The target was a hydrolase of the HAD-IA family from Corynebacterium. The site lay mostly in its C-terminal region, where several strands met a helix and the tail of the chain, and the binder was a nanobody of 117 residues. All structures and binding outcomes described here came from computational prediction, and none was measured.

The target sequence was: MALLIFDIDGTLIDSQPGIEASIRRTLSAYSIPHPEPDWFRSVLGPKIEHTFASLGLGADAVAHYREHYVKNGISQARLYPGIAELLAELVDAGHTLATASNKQLTTAHLALDHFDIKHHFSHIGGTTPTLNSKAAIIGDVLSQLTRHDTTVMIGDRLHDVEGARSHSIPTIVVGWGYGNANEWSCGEAFAPTVADLRGLIP

The starting nanobody was: QVQLVESGGGLVQAGDSLRLSCAASGRISILAYMGWFRQAPGKERERVASIRAVFGETDYADSVKGRFTISRDNAKRTLYLQMNTLKPEDTAVYYCAAARNSKFTYWGQGTQVTVSS

In the starting model, Ser29 of the binder's CDR1 loop rested on target Ala189 and shared a backbone hydrogen bond with target Phe190. In CDR2, Arg52 bonded to the backbone of target Gly199 and lay against Pro202, while Val54 met target Val152 and Pro170. Binder Phe55 sat in a largely hydrophobic patch formed by target Ala2, Leu4, Thr150, Val152, Leu200, Ile201 and Pro202. Each design was made from the best sequence so far, called the parent sequence, and every swap was in the binder.

The first design changed Ser29 to Pro, Arg52 to Gln, Phe55 to Tyr and Arg100 to Val, and its predicted binding was much weaker. The nanobody could not be placed reliably on the target. Proline lacks a backbone amide hydrogen, which may have disrupted the pairing with target Phe190, and tyrosine would bring a hydroxyl into nonpolar surroundings, but neither effect was tested alone.

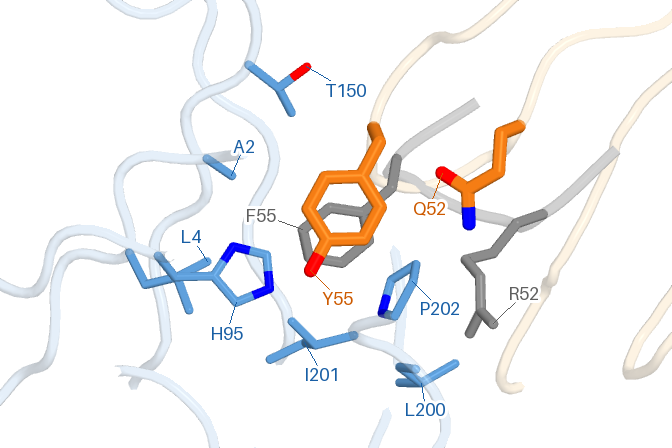
Binder swaps Phe55 to Tyr and Arg52 to Gln near target Leu4, Leu200 and Pro202, with old side chains gray, new ones orange and target residues blue. Throughout, dashed lines are the polar contacts of just the one model drawn; some don't hold up in repeat predictions, and the text doesn't count them.

Swapping Ser29 to Leu, Leu31 to Val, Arg52 to Asn and Val54 to Leu was predicted to be harmless but no better, so the parent sequence stayed. The binder shifted: residue 29 let go of the target, and Phe55 lost target Leu200. In exchange, Val31 paired its backbone with target Glu188, Ile30 met target residues 185 to 187, Asn52 bonded to the backbone of target Leu200, and Leu54 lay on target Pro170, Ile172 and Ala189. Gains and losses apparently balanced.

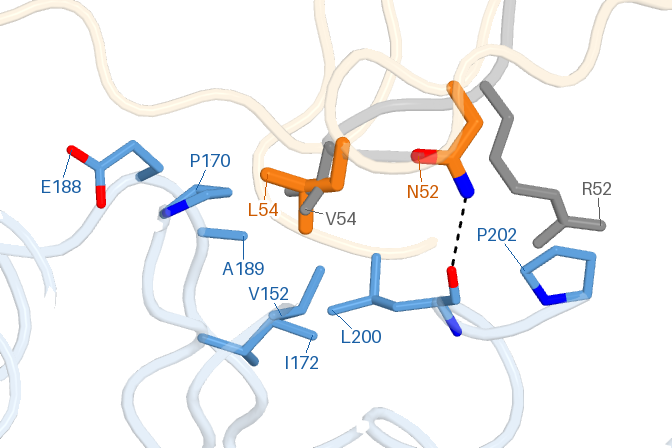
Binder swaps Val54 to Leu and Arg52 to Asn, with target Pro170, Ile172, Ala189 and Leu200.

A design with Ser29 to Gly and Arg100 to Gln was a much poorer predicted binder, with no dependable bound arrangement. Glycine may have loosened the backbone that paired with target Phe190. Arg100 had only grazed target Pro192 and Asp196, so its contacts offered little explanation.

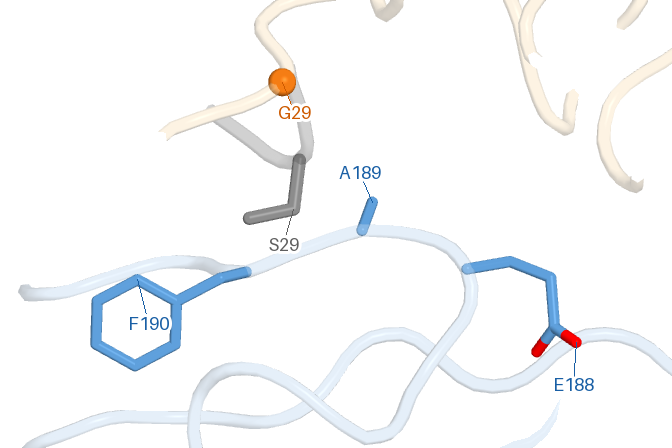
Binder swap Ser29 to Gly, laid onto the parent's pose beside target Glu188, Ala189 and Phe190.

Changing Ser29 to Ile and Arg100 to Phe was predicted to be very harmful, and the binder's position was again uncertain. Both swaps made polar side chains hydrophobic, one near the acidic target Asp196, but their effects could not be separated.

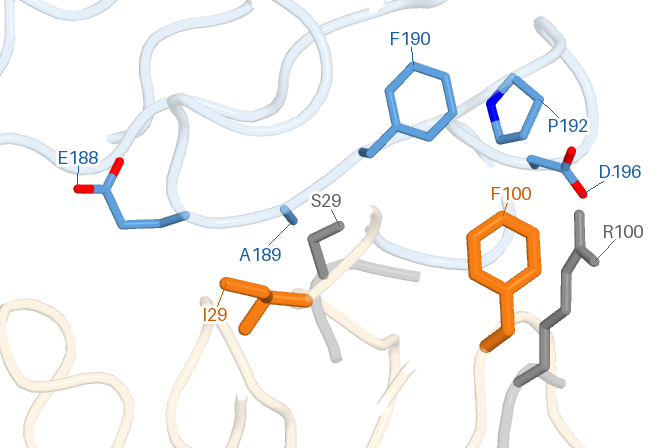
Binder swaps Arg100 to Phe and Ser29 to Ile, with target Phe190, Pro192 and Asp196.

With Ser29 to Asn and Ile30 to Thr, predicted binding was stronger, and this design became the parent sequence. Asn29 kept the backbone bond to target Phe190. Whereas Ile30 had only brushed that residue, Thr30 settled against both it and target Pro192. Threonine is branched like isoleucine but smaller, and the pair may have let the loop fit this strand more closely.

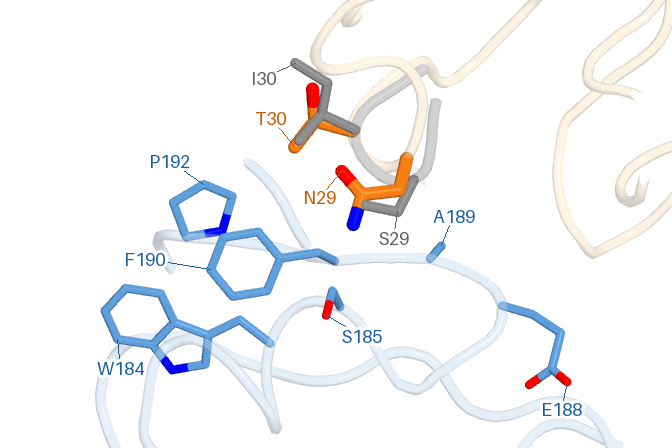
Binder swaps Ser29 to Asn and Ile30 to Thr, with target Ala189, Phe190 and Pro192.

The next design combined Ala32 to Ser, Met34 to Leu, Arg52 to Trp and Thr58 to Ile, and was a poorer predicted binder. Trp52 traded arginine's hydrogen bonds to the backbone of target Gly199 and Leu200 for packing along target Leu200, Ile201 and Pro202. Ser32 leaned on target Leu200, Thr30 lost target Pro192, and residues 34 and 58 remained outside the interface. A disturbance of CDR1 was one possible cause.

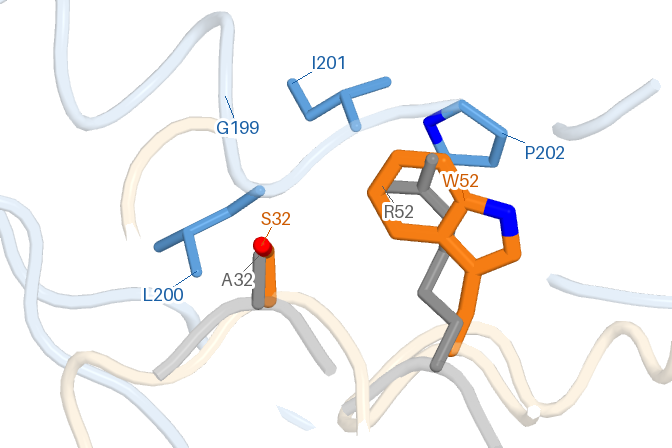
Binder swaps Arg52 to Trp and Ala32 to Ser, beside target Gly199 through Pro202.

Swapping Ala32 to Gly, Arg52 to Trp, Glu57 to Asn and Asn101 to Arg left predicted binding about unchanged, and the swaps were not kept. Trp52 again covered the target's tail, while residue 57 drew back from target Pro202. Arg101, unlike the asparagine, reached target Thr193, Ala195 and Asp196, and both it and Arg100 formed salt bridges with that aspartate. The contacts did not show why these additions brought no net gain.

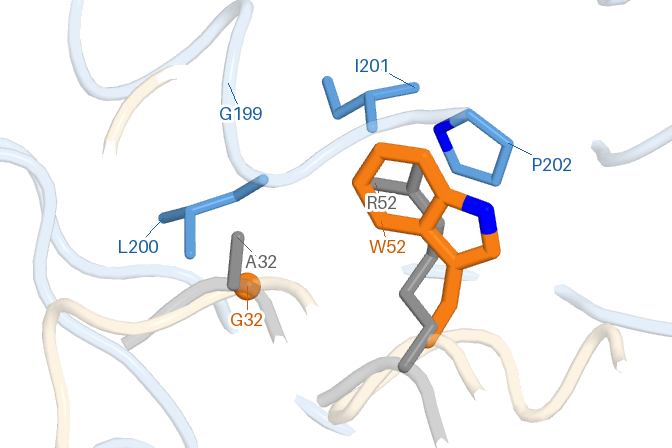
Binder swaps Arg52 to Trp and Ala32 to Gly, beside target Gly199 through Pro202.

Together, Arg52 to Trp, Arg100 to Tyr and Asn101 to Arg were predicted to be very harmful. No trustworthy complex emerged. Because Trp52 and Arg101 had just been tolerated, suspicion fell on Tyr100 in this particular sequence, although the arginine it replaced had no stable target contact.

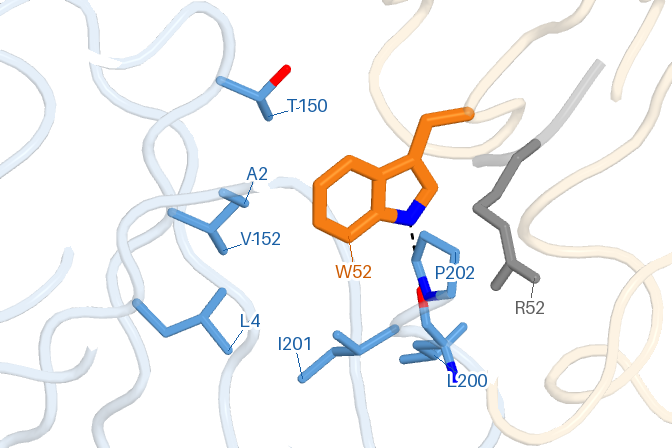
Binder swap Arg52 to Trp, with target Leu4, Val152, Leu200, Ile201 and Pro202.

A design carrying Arg52 to Trp and Arg100 to Tyr was a much poorer predicted binder than the parent sequence and could not be placed with confidence. Arg101 was therefore not needed for the loss, which seemed to arise from the other two swaps in this background.

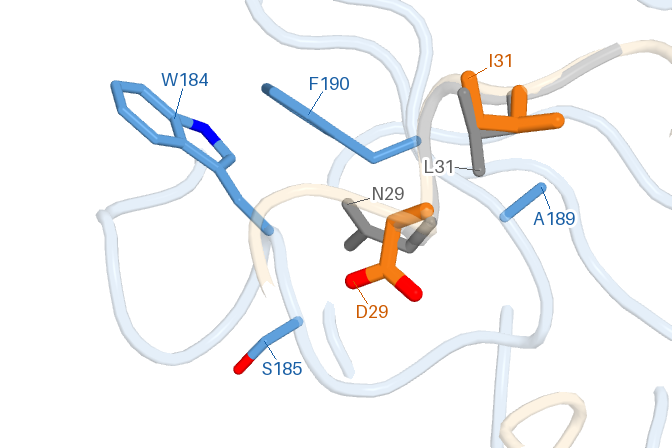
Binder swaps Asn29 to Asp and Leu31 to Ile, with target Trp184, Ala189 and Phe190.

Changing Arg27 to Leu, Asn29 to Asp and Leu31 to Ile, a design tried just before that pair, made predicted binding weaker. Asp29 retained the bond to target Phe190, residue 31 still skimmed target Leu200, and residue 27 stayed unengaged. The loop became more negative, but the contacts did not explain the decline.

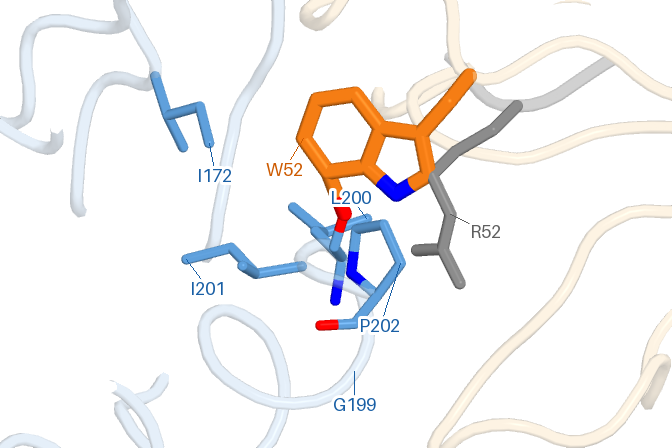
Binder swap Arg52 to Trp in the design that paired it only with Arg100 to Tyr, beside target Ile172 and Gly199 through Pro202.

With Asn29 to Arg, Leu31 to Ile, Ala32 to Arg and Val54 to Gln, predicted binding was much weaker, and no clear binding mode remained. Arginine may have been too large for the space Ala32 occupied beside target Gly199 and Leu200. Glutamine also put a polar amide where valine had met the nonpolar target Val152, Pro170 and Ile172.

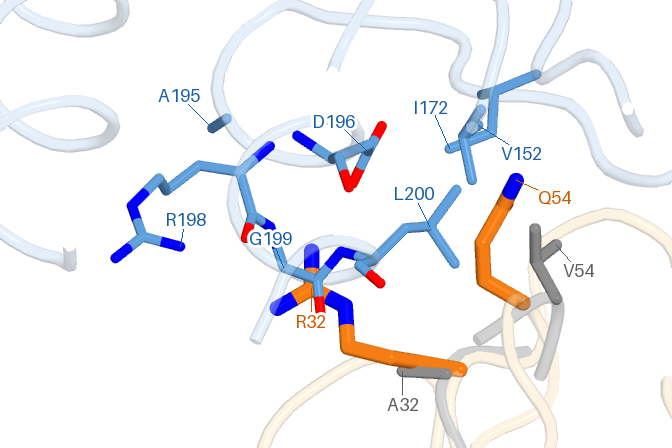
Binder swaps Ala32 to Arg and Val54 to Gln, laid onto the parent's pose near target Val152, Ile172, Gly199 and Leu200.

Swapping Tyr33 to Gln, Arg52 to Trp and Asn101 to Arg was predicted to be helpful, and all three entered the parent sequence. Trp52 replaced hydrogen bonds with a broad ring against target Leu200, Ile201 and Pro202. Arg101 gained contact with target Ala195 and a salt bridge to Asp196. Residue 33 had no lasting contact before or after, so any contribution from it was probably indirect.

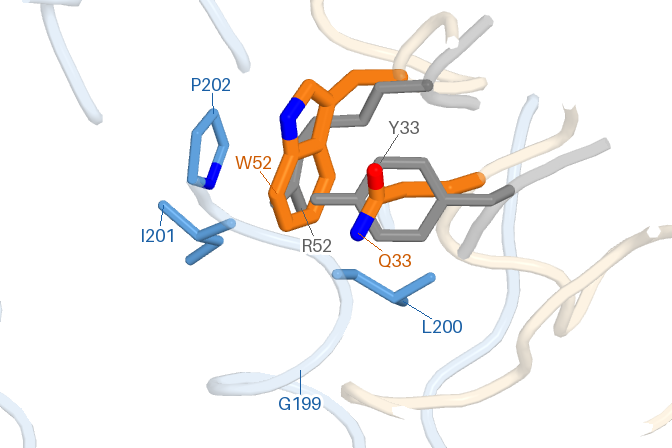
Binder swaps Arg52 to Trp and Tyr33 to Gln, beside target Gly199 through Pro202.

A design with Thr30 to Trp and Arg101 to Asn was a poorer predicted binder. Trp30 touched target Phe190 and Pro192 as threonine had, gaining no partners for its bulk. Asn101 gave up target Ala195 and Asp196, although Arg100 took over the salt bridge. This was consistent with a useful role for Arg101, without isolating it.

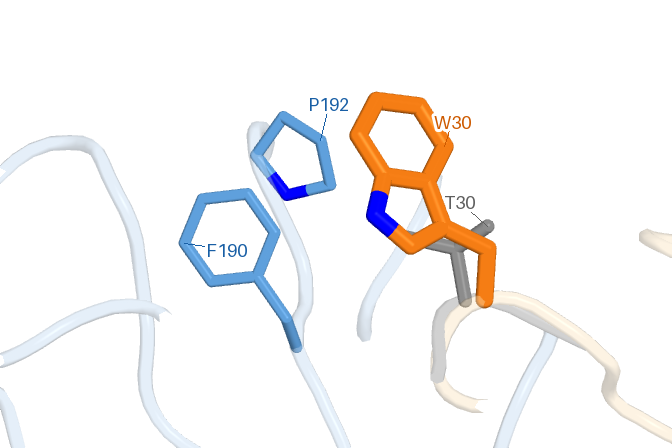
Binder swap Thr30 to Trp, with target Phe190 and Pro192.

The combination of Asn29 to Asp, Ala32 to Phe and Phe55 to Val was predicted to be very harmful and left the complex unresolved. Valine probably could not span the hydrophobic patch that Phe55 had covered, while a ring at position 32 may have crowded target Leu200.

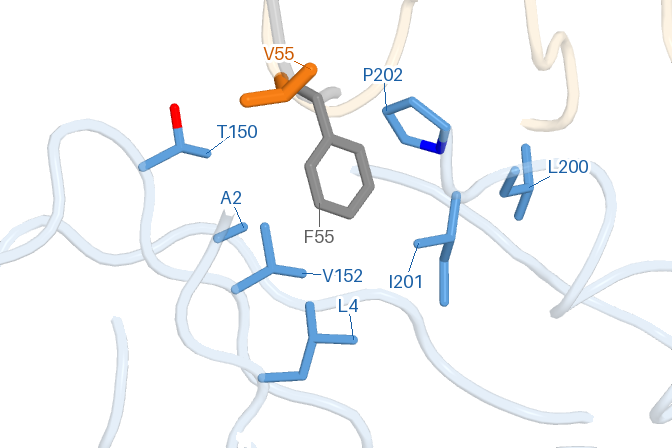
Binder swap Phe55 to Val, laid onto the parent's pose among target Ala2, Leu4, Val152 and Ile201.

After Ala32 to Met and Trp52 to Leu, predicted binding was much weaker. Leu52 kept target Pro202 but lost Leu200 and Ile201, residue 32 moved from target Leu200 to Gly199, and Arg101 lost target Ala195. Leucine offered less surface than tryptophan, and the long methionine may have held the binder away from the tail.

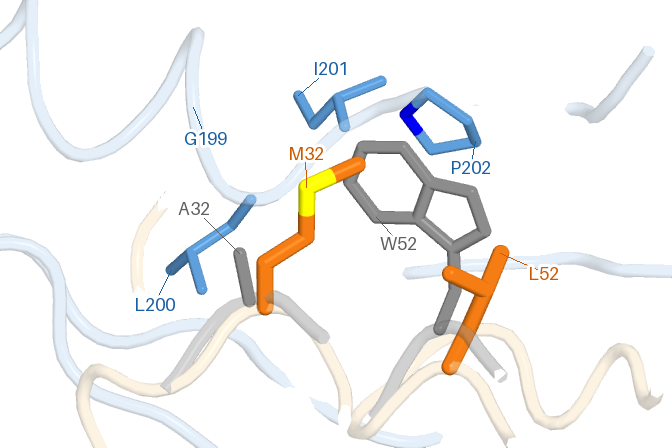
Binder swaps Trp52 to Leu and Ala32 to Met, beside target Gly199 through Pro202.

Changing Ala32 to Val and Arg101 to Phe gave a much poorer predicted binder, whose placement was unreliable. Phenylalanine could not supply the charge that had paired with target Asp196, and the branched valine may have fitted badly against target Leu200.

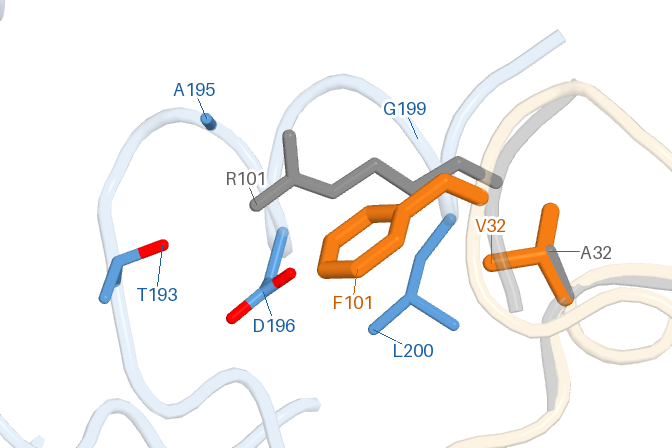
Binder swaps Arg101 to Phe and Ala32 to Val, laid onto the parent's pose near target Ala195, Asp196 and Leu200.

A design combining Ala32 to Gly, Arg100 to Tyr, Ser102 to Tyr and Lys103 to Glu was a better predicted binder and became the parent sequence. Where serine had been unengaged, Tyr102 lay on target Arg198 and Gly199, hydrogen bonding to Arg198 and to the backbones of Arg198 and Ile201. Tyr100 packed against and bonded to target Asp196, Arg101 gained a bond to target Thr193, and Glu103 stayed clear. Gly32 eased off target Leu200, perhaps making room for CDR3. Since Tyr100 had earlier accompanied large losses, its value seemed to depend on its surroundings.

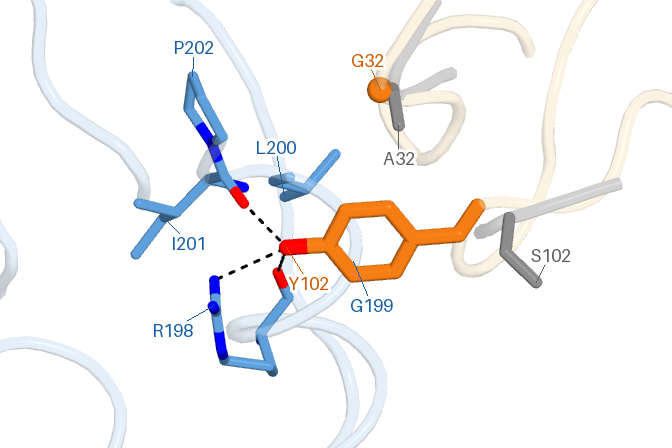
Binder swaps Ser102 to Tyr and Ala32 to Gly, beside target Arg198 through Pro202.

Swapping Phe55 to Tyr and Tyr102 to Glu was predicted to be very harmful. Tyr55 lost target Leu4, possibly because its hydroxyl suited the nonpolar patch poorly. Glu102 kept none of the tyrosine's contacts, despite a charge opposite to that of target Arg198. Tyr100 also stopped packing against target Asp196, and Arg101 lost target Thr193 and Ala195.

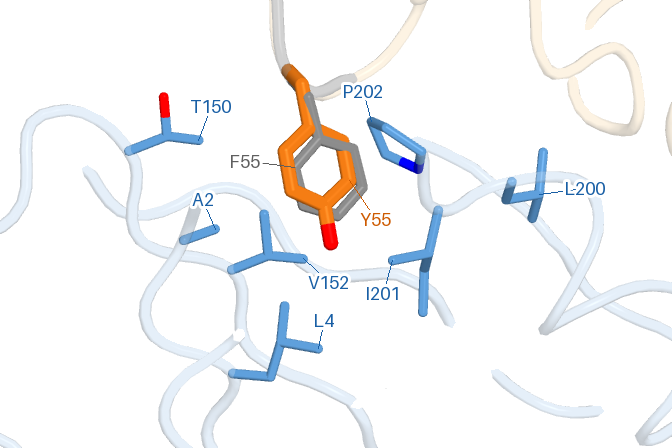
Binder swap Phe55 to Tyr, among target Ala2, Leu4, Thr150, Val152 and Ile201.

The best design overall therefore carried Ser29 to Asn, Ile30 to Thr, Ala32 to Gly, Tyr33 to Gln, Arg52 to Trp, Arg100 to Tyr, Asn101 to Arg, Ser102 to Tyr and Lys103 to Glu. Its predicted binding was much stronger than that of the start, and its interface was modelled with confidence.

Its sequence was: QVQLVESGGGLVQAGDSLRLSCAASGRINTLGQMGWFRQAPGKERERVASIWAVFGETDYADSVKGRFTISRDNAKRTLYLQMNTLKPEDTAVYYCAAAYRYEFTYWGQGTQVTVSS

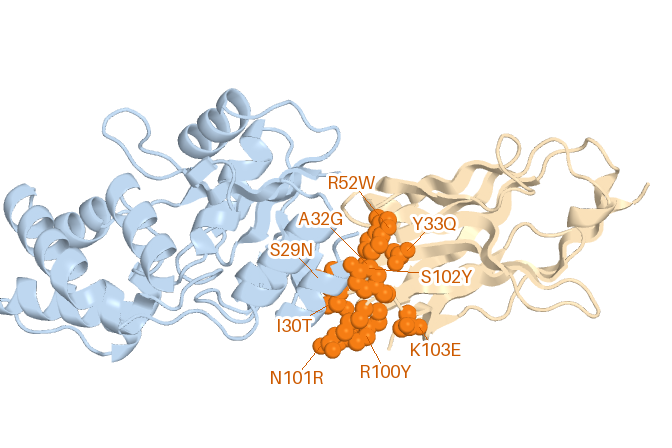
The final complex, with the target pale blue, the binder pale orange and side chains that differ from the start as orange spheres.

Because swaps always came in groups, the preferences of single positions remained inferences. In CDR1, the predictions favored a backbone bond from residue 29 to target Phe190, with the compact, polar Asn29 and Thr30 at that strand and Arg27 also resting on Phe190. In CDR2 they favored nonpolar surface: Trp52 along the target's tail, Val54 on target Val152, Pro170 and Ile172, and Phe55 reaching target Leu4. In CDR3 they favored a positive Arg101 opposite target Asp196, flanked by tyrosines able both to pack and to hydrogen bond along the target helix.

The predictions disfavored every design that replaced Phe55 or put anything larger than alanine at position 32, as well as those with a charged residue at position 29. Replacing Arg100 was favored only alongside Gly32, Tyr102 and Glu103, which suggested that this target's helix and tail were best approached by choosing the CDR3 residues and their neighbors together.